# Nanobody variants against a bacterial DUF1841 family protein

Target, a DUF1841 family protein: MKKYDPHTAPVPEDWNLLDEAERIELIKRYHKKARVKLPNATLHAGIHTGVENQIAMGDETPVARTIERLLDEGLDRHDALHAVGAALAHHIHAIMANPETAPGEDAYYQELEALTARKWRES

Starting nanobody, numbered sequentially along the chain like the target: QVQLVESGGGLVQPGGSLRLSCAASGFFFDFTILNWYRQVPGQGLEWVTSIDFDGDIQYADSVKGRFTVSRDNPKSTVSLQMNSLKPEDTGVYYCMAISVLGVEFKHWGQGTQVTVSS

Folding the sequences together gives this model.
Amino acid sequence: MKKYDPHTAPVPEDWNLLDEAERIELIKRYHKKARVKLPNATLHAGIHTGVENQIAMGDETPVARTIERLLDEGLDRHDALHAVGAALAHHIHAIMANPETAPGEDAYYQELEALTARKWRES
Amino acid sequence: QVQLVESGGGLVQPGGSLRLSCAASGFFFDFTILNWYRQVPGQGLEWVTSIDFDGDIQYADSVKGRFTVSRDNPKSTVSLQMNSLKPEDTGVYYCMAISVLGVEFKHWGQGTQVTVSS
């Protein structure tokens, strides 16, 4: 896979052949070429990569169907990725705050179910 | 298979030093947040220190100036240098990694015992 564009889902077989450093670099390169200034570009690329990895796992997570639902509600794919990414970031912060009692992946997945295009646009 | 293995614990007298190490495998170590926690007898887990993938470090107030965390990405290790040890530092020390690149976000080691006693 030579180029990454968040508006088009990568083919899972092509994405899965990349190692994690390659995935992160492709995503960083997209944001740099699009001239998007980010306050923490490395963290942003990591969250973005994690979401794409979860999509490439198909039905093993609810992420792919959440992205599809947000697209049907009117977000473009990059915005849908950011909405899911915000939920993932919230989950990571919750783990750090209370690691012994932190909610499991179910809490992350419940947050995804509450996402809507309307709430994302108004946020 | 994800593994985190702590080592370097032991018995030491007050004022002594220990260096803990945590060896990681089975995930992309360079892009993780690495943490040390300790279990004090009769209490819950206490956060000790964190070092993120940009090298930013935070310490609990109770250990500032005495403990130093570091990471070695090529060797996939995080280390905790503990100086000027006190009896209240006694506990089981756990390394914990947070990764955002999969579906398991939290990974714990098995712990290493530190005992500070005269």

All structures and outcomes described here were computed rather than measured.

## 1. F28W and I33T

Our model estimated that F28W with I33T greatly diminished binding. In the starting design, these CDR1 residues rested on separate target helices, F28 against E20 and A21, and I33 against M96. The variant could not be placed reliably, so neither the larger ring nor the polar threonine could be singled out.

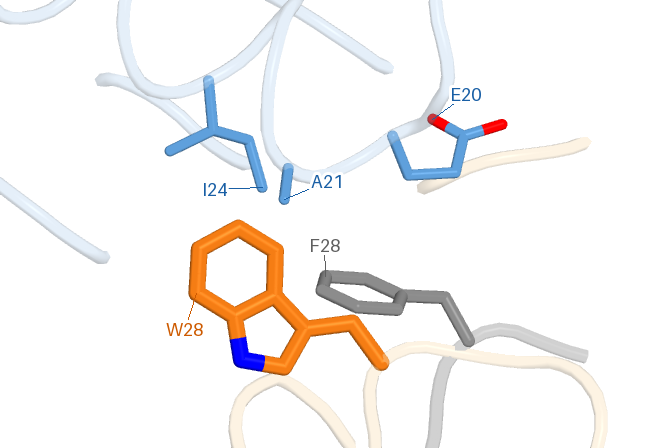
F28W near target E20, A21 and I24, with old side chains gray, new ones orange and target residues blue. The close-ups each come from a single predicted structure, whose polar contacts are dashed; the discussion ignores those that don't recur across predictions.

## 2. L101I and F105H

The L101I/F105H variant, altered in CDR3, underperformed the incumbent in predicted binding. I101 kept leucine's contacts and added target G50. F105 had lain against target L88, H91, I92, E105 and Y108; histidine hydrogen-bonded to E105 but lost Y108. Polar bonds may have been poor compensation in such hydrophobic surroundings.

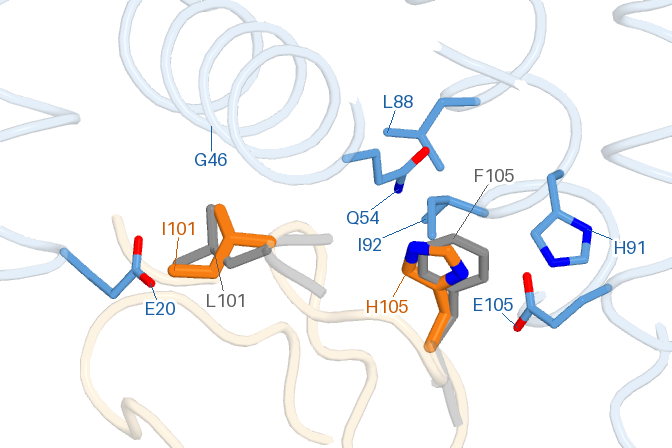
F105H and L101I with target E20, G46, Q54, L88, H91, I92 and E105.

## 3. F28P and V100T

F28P with V100T was flagged for a likely affinity loss. P28 no longer reached target A21. In CDR3, V100 had touched target G46, I47 and I92, whereas threonine met G50 and L88, and neighboring L101 lost packing. A hydroxyl plausibly suited this nonpolar patch poorly.

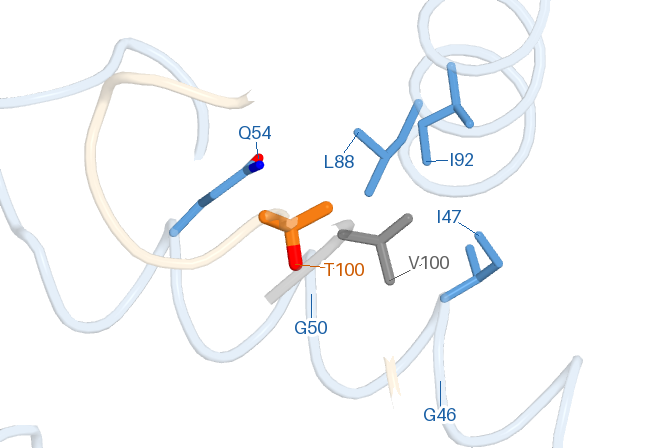
V100T with target G46, I47, G50, Q54, L88 and I92.

## 4. L101W, G102L and F105M

By our estimate, L101W, G102L and F105M together weakened binding. W101 reached target R23 and I24 but gave up leucine's backbone hydrogen bond to N53. L102 lost glycine's backbone bond to target Q54, and M105 lost target I92. The bulkier tip of CDR3 may have held its backbone away from the helix.

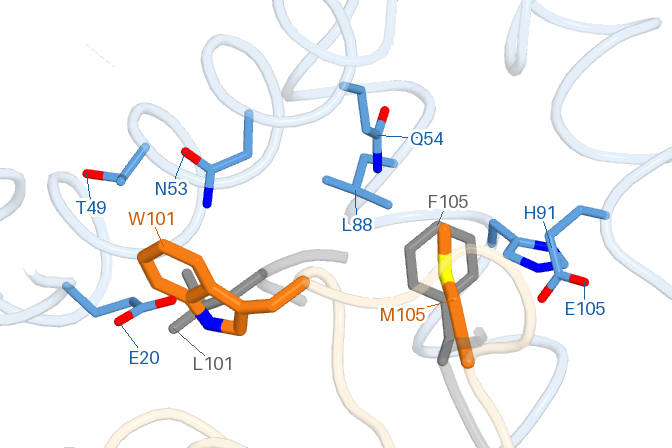
F105M and L101W with target E20, T49, N53, Q54, L88, H91 and E105.

## 5. L101N and V103T

Predicted binding with L101N and V103T fell short of the incumbent's. T103 touched target M57 just as valine had. N101, however, kept only target E20, losing G46, T49 and the backbone bond to N53. A polar amide probably covered this helix face less well than leucine.

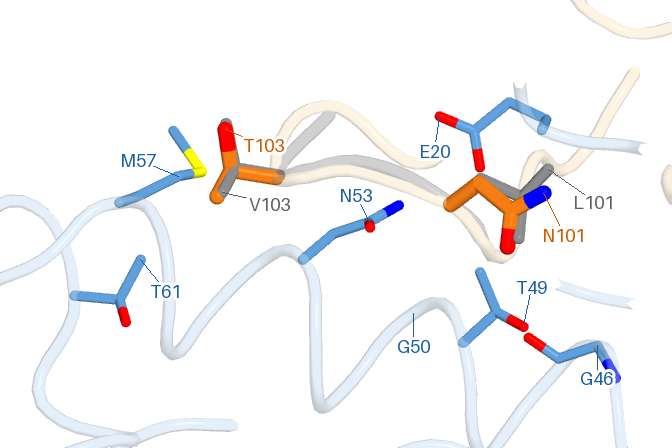
L101N and V103T with target E20, G46, T49, G50, N53, M57 and T61.

## 6. V103W and F105R

V103W with F105R registered a large predicted affinity loss. No dependable complex emerged. Tryptophan added bulk where valine had met target M57, and arginine put a charge where phenylalanine had packed on target L88 and I92; either might have disrupted the fit.

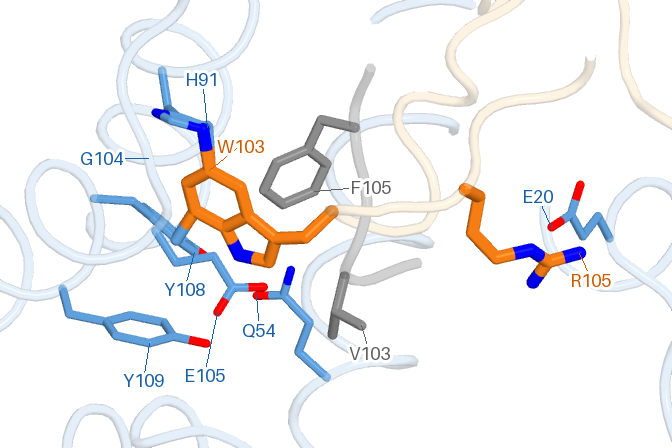
V103W and F105R near target E20, Q54, H91, G104, E105, Y108 and Y109.

## 7. D54F and S99F

The model estimated that D54F with S99F strengthened binding. In CDR2, D54 had only grazed target N40 and T42, but F54 packed against L43, I47, A89, I92 and H93. Position 99 in CDR3 stayed marginal, brushing target E20 instead of I92.

The nanobody shifted, with its I33 moving from target M96 to I95 and its W47 replacing Y37 against target P99. Covering hydrophobic surface with a ring in place of a carboxylate seemed the likeliest benefit. This variant became the incumbent.

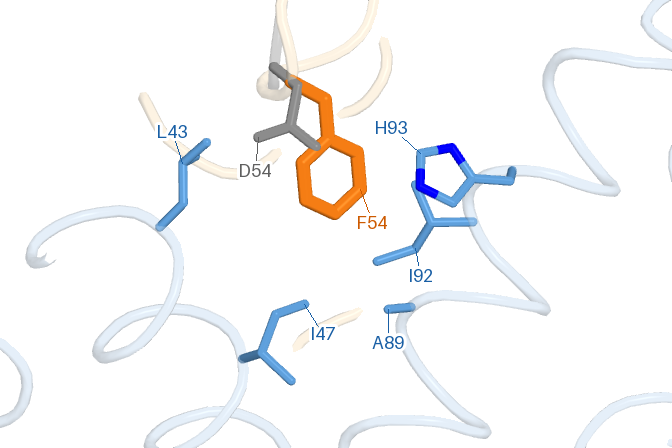
D54F with target L43, I47, A89, I92 and H93, the old binder laid onto the new pose.

## 8. F28Y, F31L and V103G

The F28Y/F31L/V103G variant trailed the incumbent badly in predicted binding. F28 had covered target E20, A21 and I24; F31, also in CDR1, had covered I24, T42, L43 and G46; and V103 had touched M57. The variant's placement was too uncertain to explain the loss.

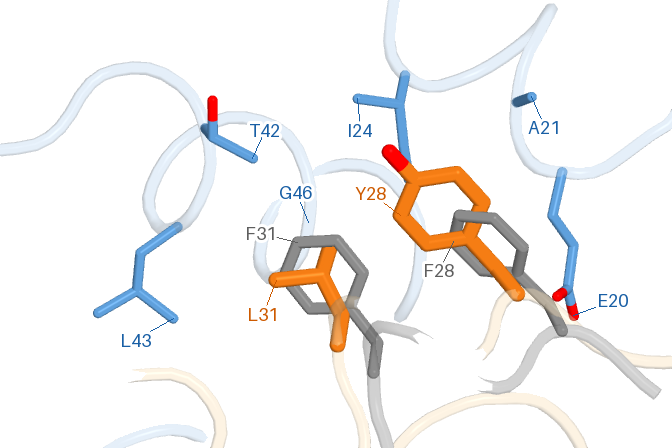
F28Y and F31L near target E20, A21, I24, T42, L43 and G46.

## 9. D52N, V100F and V103G

D52N, V100F and V103G together signaled a predicted affinity gain. F100 kept valine's contact with target I92 and backbone bond to Q54, and extended to L88 and I95. G103 traded packing on target M57 for a backbone bond to Y109. In CDR2, N52 touched target M96 as aspartate had.

The pose shifted again, bringing binder F53 and F54 onto target M96. Fuller packing and a more pliable loop may both have helped, and all three replacements were carried forward.

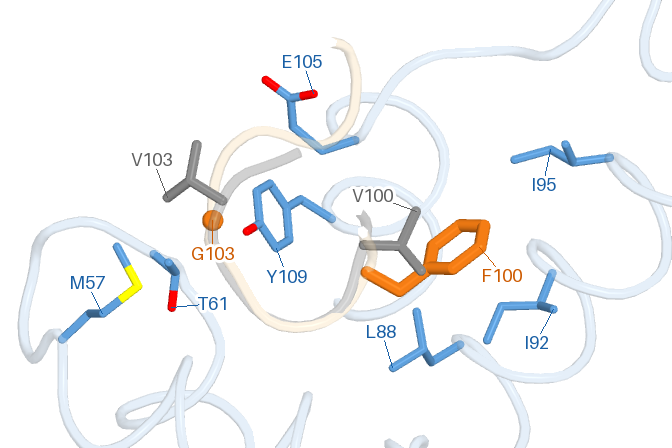
V100F and V103G with target M57, T61, L88, I92, I95, E105 and Y109.

## 10. F53Y and G103F

We estimated that F53Y with G103F sharply reduced binding. Y53 still touched target L43, I92 and M96, but brought a hydroxyl into that hydrophobic cluster. F103 kept the bond to target Y109 and added packing there and on E60. Meanwhile, binder F100 lost its bond to target Q54, and F99 and L101 left target E20, suggesting a displaced CDR3.

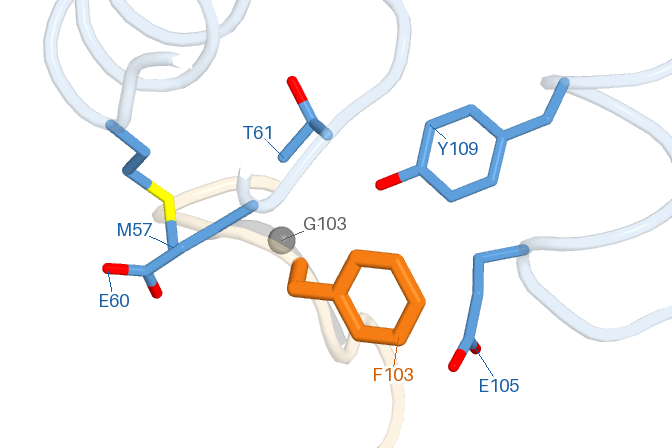
G103F with target M57, E60, T61, E105 and Y109.

## 11. F53V and F54L

With F53V and F54L, modelled binding was far below the incumbent's. F53 had spanned target L43, I92 and M96, whereas valine scarcely reached L43. L54 retained target N40 but lost L43 and M96. Both replacements were hydrophobic, so the rings' reach and shape were probably what was missed.

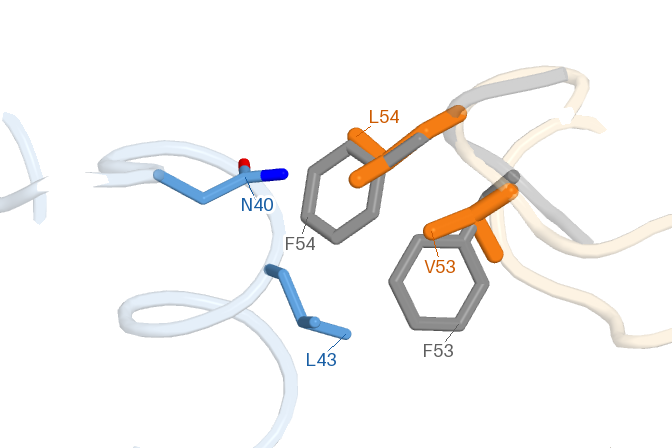
F54L and F53V with target N40 and L43, the old binder laid onto the new pose.

## 12. F31L and E104K

F31L with E104K was flagged for a likely affinity gain. L31 touched target T42 and L43, where phenylalanine had touched L43 and G46. Binder F100 gained target G46 and I47, perhaps using the vacated room, and F28 gained a backbone bond to target E20.

In CDR3, K104 lay against target E105 as glutamate had, plausibly relieving charge repulsion, although no salt bridge appeared. Both replacements entered the incumbent.

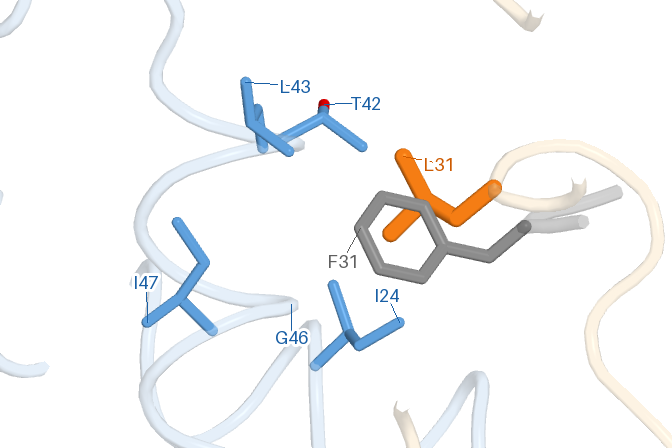
F31L with target I24, T42, L43, G46 and I47.

## 13. F28Y and Q58H

The model estimated that F28Y with Q58H left binding essentially unchanged. Y28 reproduced phenylalanine's packing on target A21 and I24 and its backbone bond to E20. In CDR2, H58 stayed against target P99 but lost glutamine's hydrogen bond to the M96 backbone. The incumbent was retained.

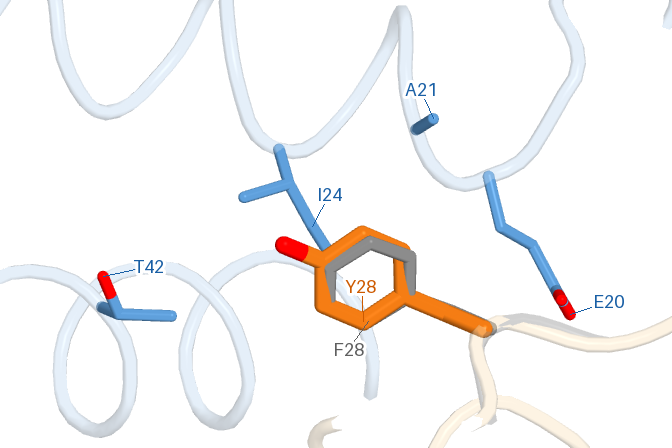
F28Y with target E20, A21, I24 and T42.

## 14. F28Y and D30P

The F28Y/D30P variant roughly matched the incumbent in predicted binding and was not adopted. Y28 again preserved the ring's contacts, while position 30 in CDR1 had no persistent target partner as either aspartate or proline.

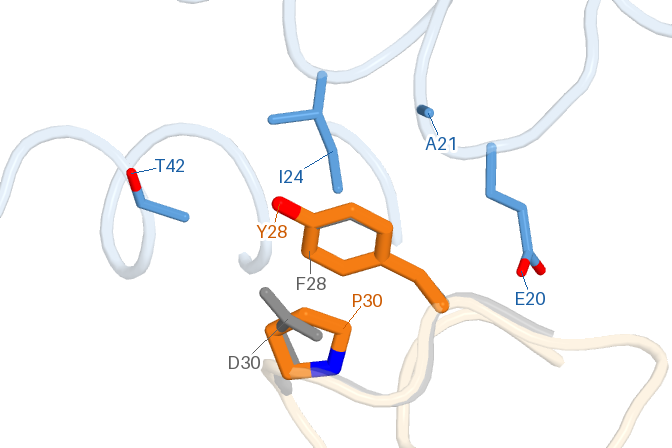
F28Y and D30P with target E20, A21, I24 and T42.

## 15. F28Y and G55D

F28Y with G55D registered no clear change in predicted affinity, and the incumbent stayed. Y28 added packing on target E20, binder L101 lost target G50, and position 55 in CDR2 remained out of steady contact. F28Y, F31L and V103G had now each been tolerated, so the poor prediction for variant 8 probably reflected their combination or the earlier background.

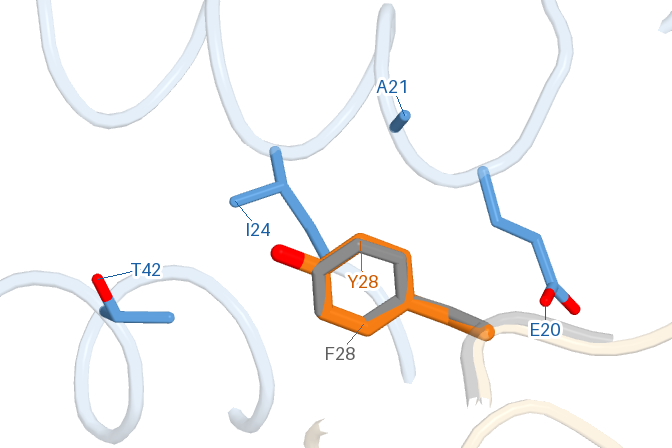
F28Y with target E20, A21, I24 and T42.

## 16. I57T and Q58H

By our estimate, I57T with Q58H made little difference to binding, and neither was kept. Position 57 in CDR2 did not engage the target before or after. H58 again touched target P99 without bonding to M96, suggesting that glutamine's bond was dispensable.

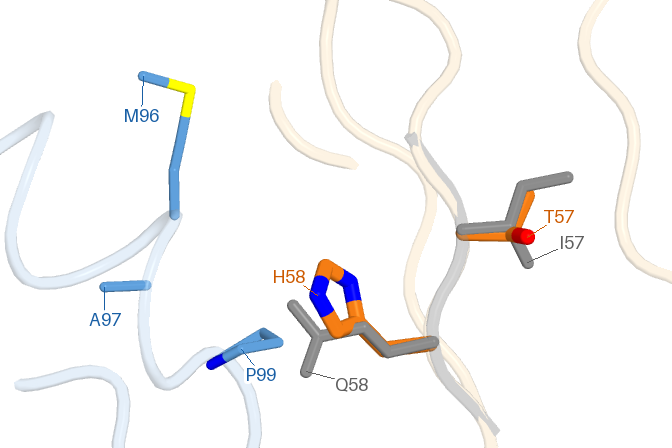
Q58H and I57T with target M96, A97 and P99.

## 17. Q58Y and F99S

Predicted binding with Q58Y and F99S paralleled that of the incumbent, which was retained. Y58 kept target P99 but not the M96 bond, and restoring serine at 99 removed packing on target E20. This hinted that D54F had mattered more than S99F in variant 7, though neither was tested alone.

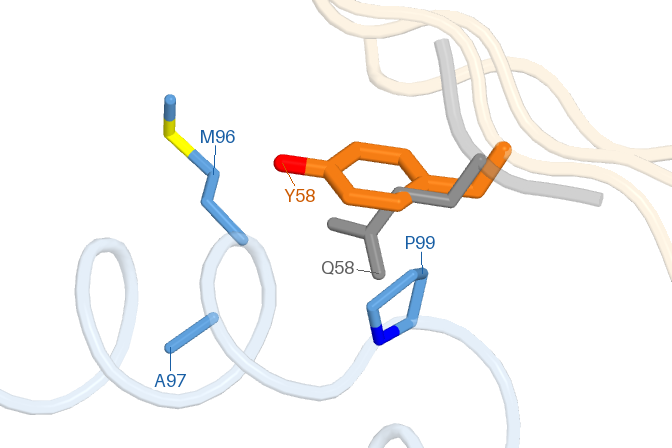
Q58Y with target M96, A97 and P99.

## 18. G26R and F100L

G26R with F100L pointed to a loss of predicted affinity. In CDR1, G26 had only skimmed target E20, and arginine found no lasting partner. L100 kept target I92 but lost G46, I47, L88 and the backbone bond to Q54. Leucine was probably too small to bridge these helices.

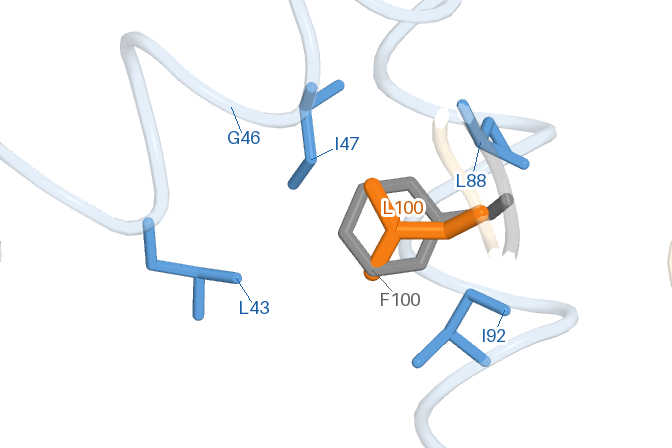
F100L with target L43, G46, I47, L88 and I92.

## What the predictions favored

Variant 12 was the best overall, with a confidently modelled interface and far better predicted binding than the start. It carried F31L, D52N, D54F, S99F, V100F, V103G and E104K.

Final sequence: QVQLVESGGGLVQPGGSLRLSCAASGFFFDLTILNWYRQVPGQGLEWVTSINFFGDIQYADSVKGRFTVSRDNPKSTVSLQMNSLKPEDTGVYYCMAIFFLGGKFKHWGQGTQVTVSS

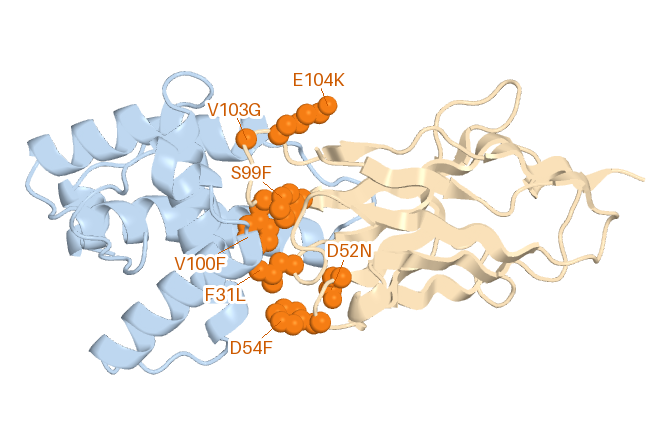
The final complex, with the target pale blue, the binder pale orange and side chains differing from the start as orange spheres.

Because replacements came in groups, individual preferences remained inferences. The predictions favored phenylalanines on the target's hydrophobic helix faces: binder F53 against L43, I92 and M96, F54 against M96, F100 across G46, I47, L88 and I92, and F105 against L88, H91 and Y108.

They also favored binder L101 followed by glycines at 102 and 103, with the CDR3 backbone bonding to target N53, Q54 and Y109. The best design paired leucine at 31 with lysine at 104, beside the target's acidic E105. Binder position 28 accepted phenylalanine or tyrosine against target A21 and I24, while 30, 55, 57, 58 and 99 tolerated the changes tried.

The predictions argued against shrinking the rings at binder positions 53, 54 and 100, putting polar groups at 53, 100, 101 or 105, and adding bulk at 101 to 103.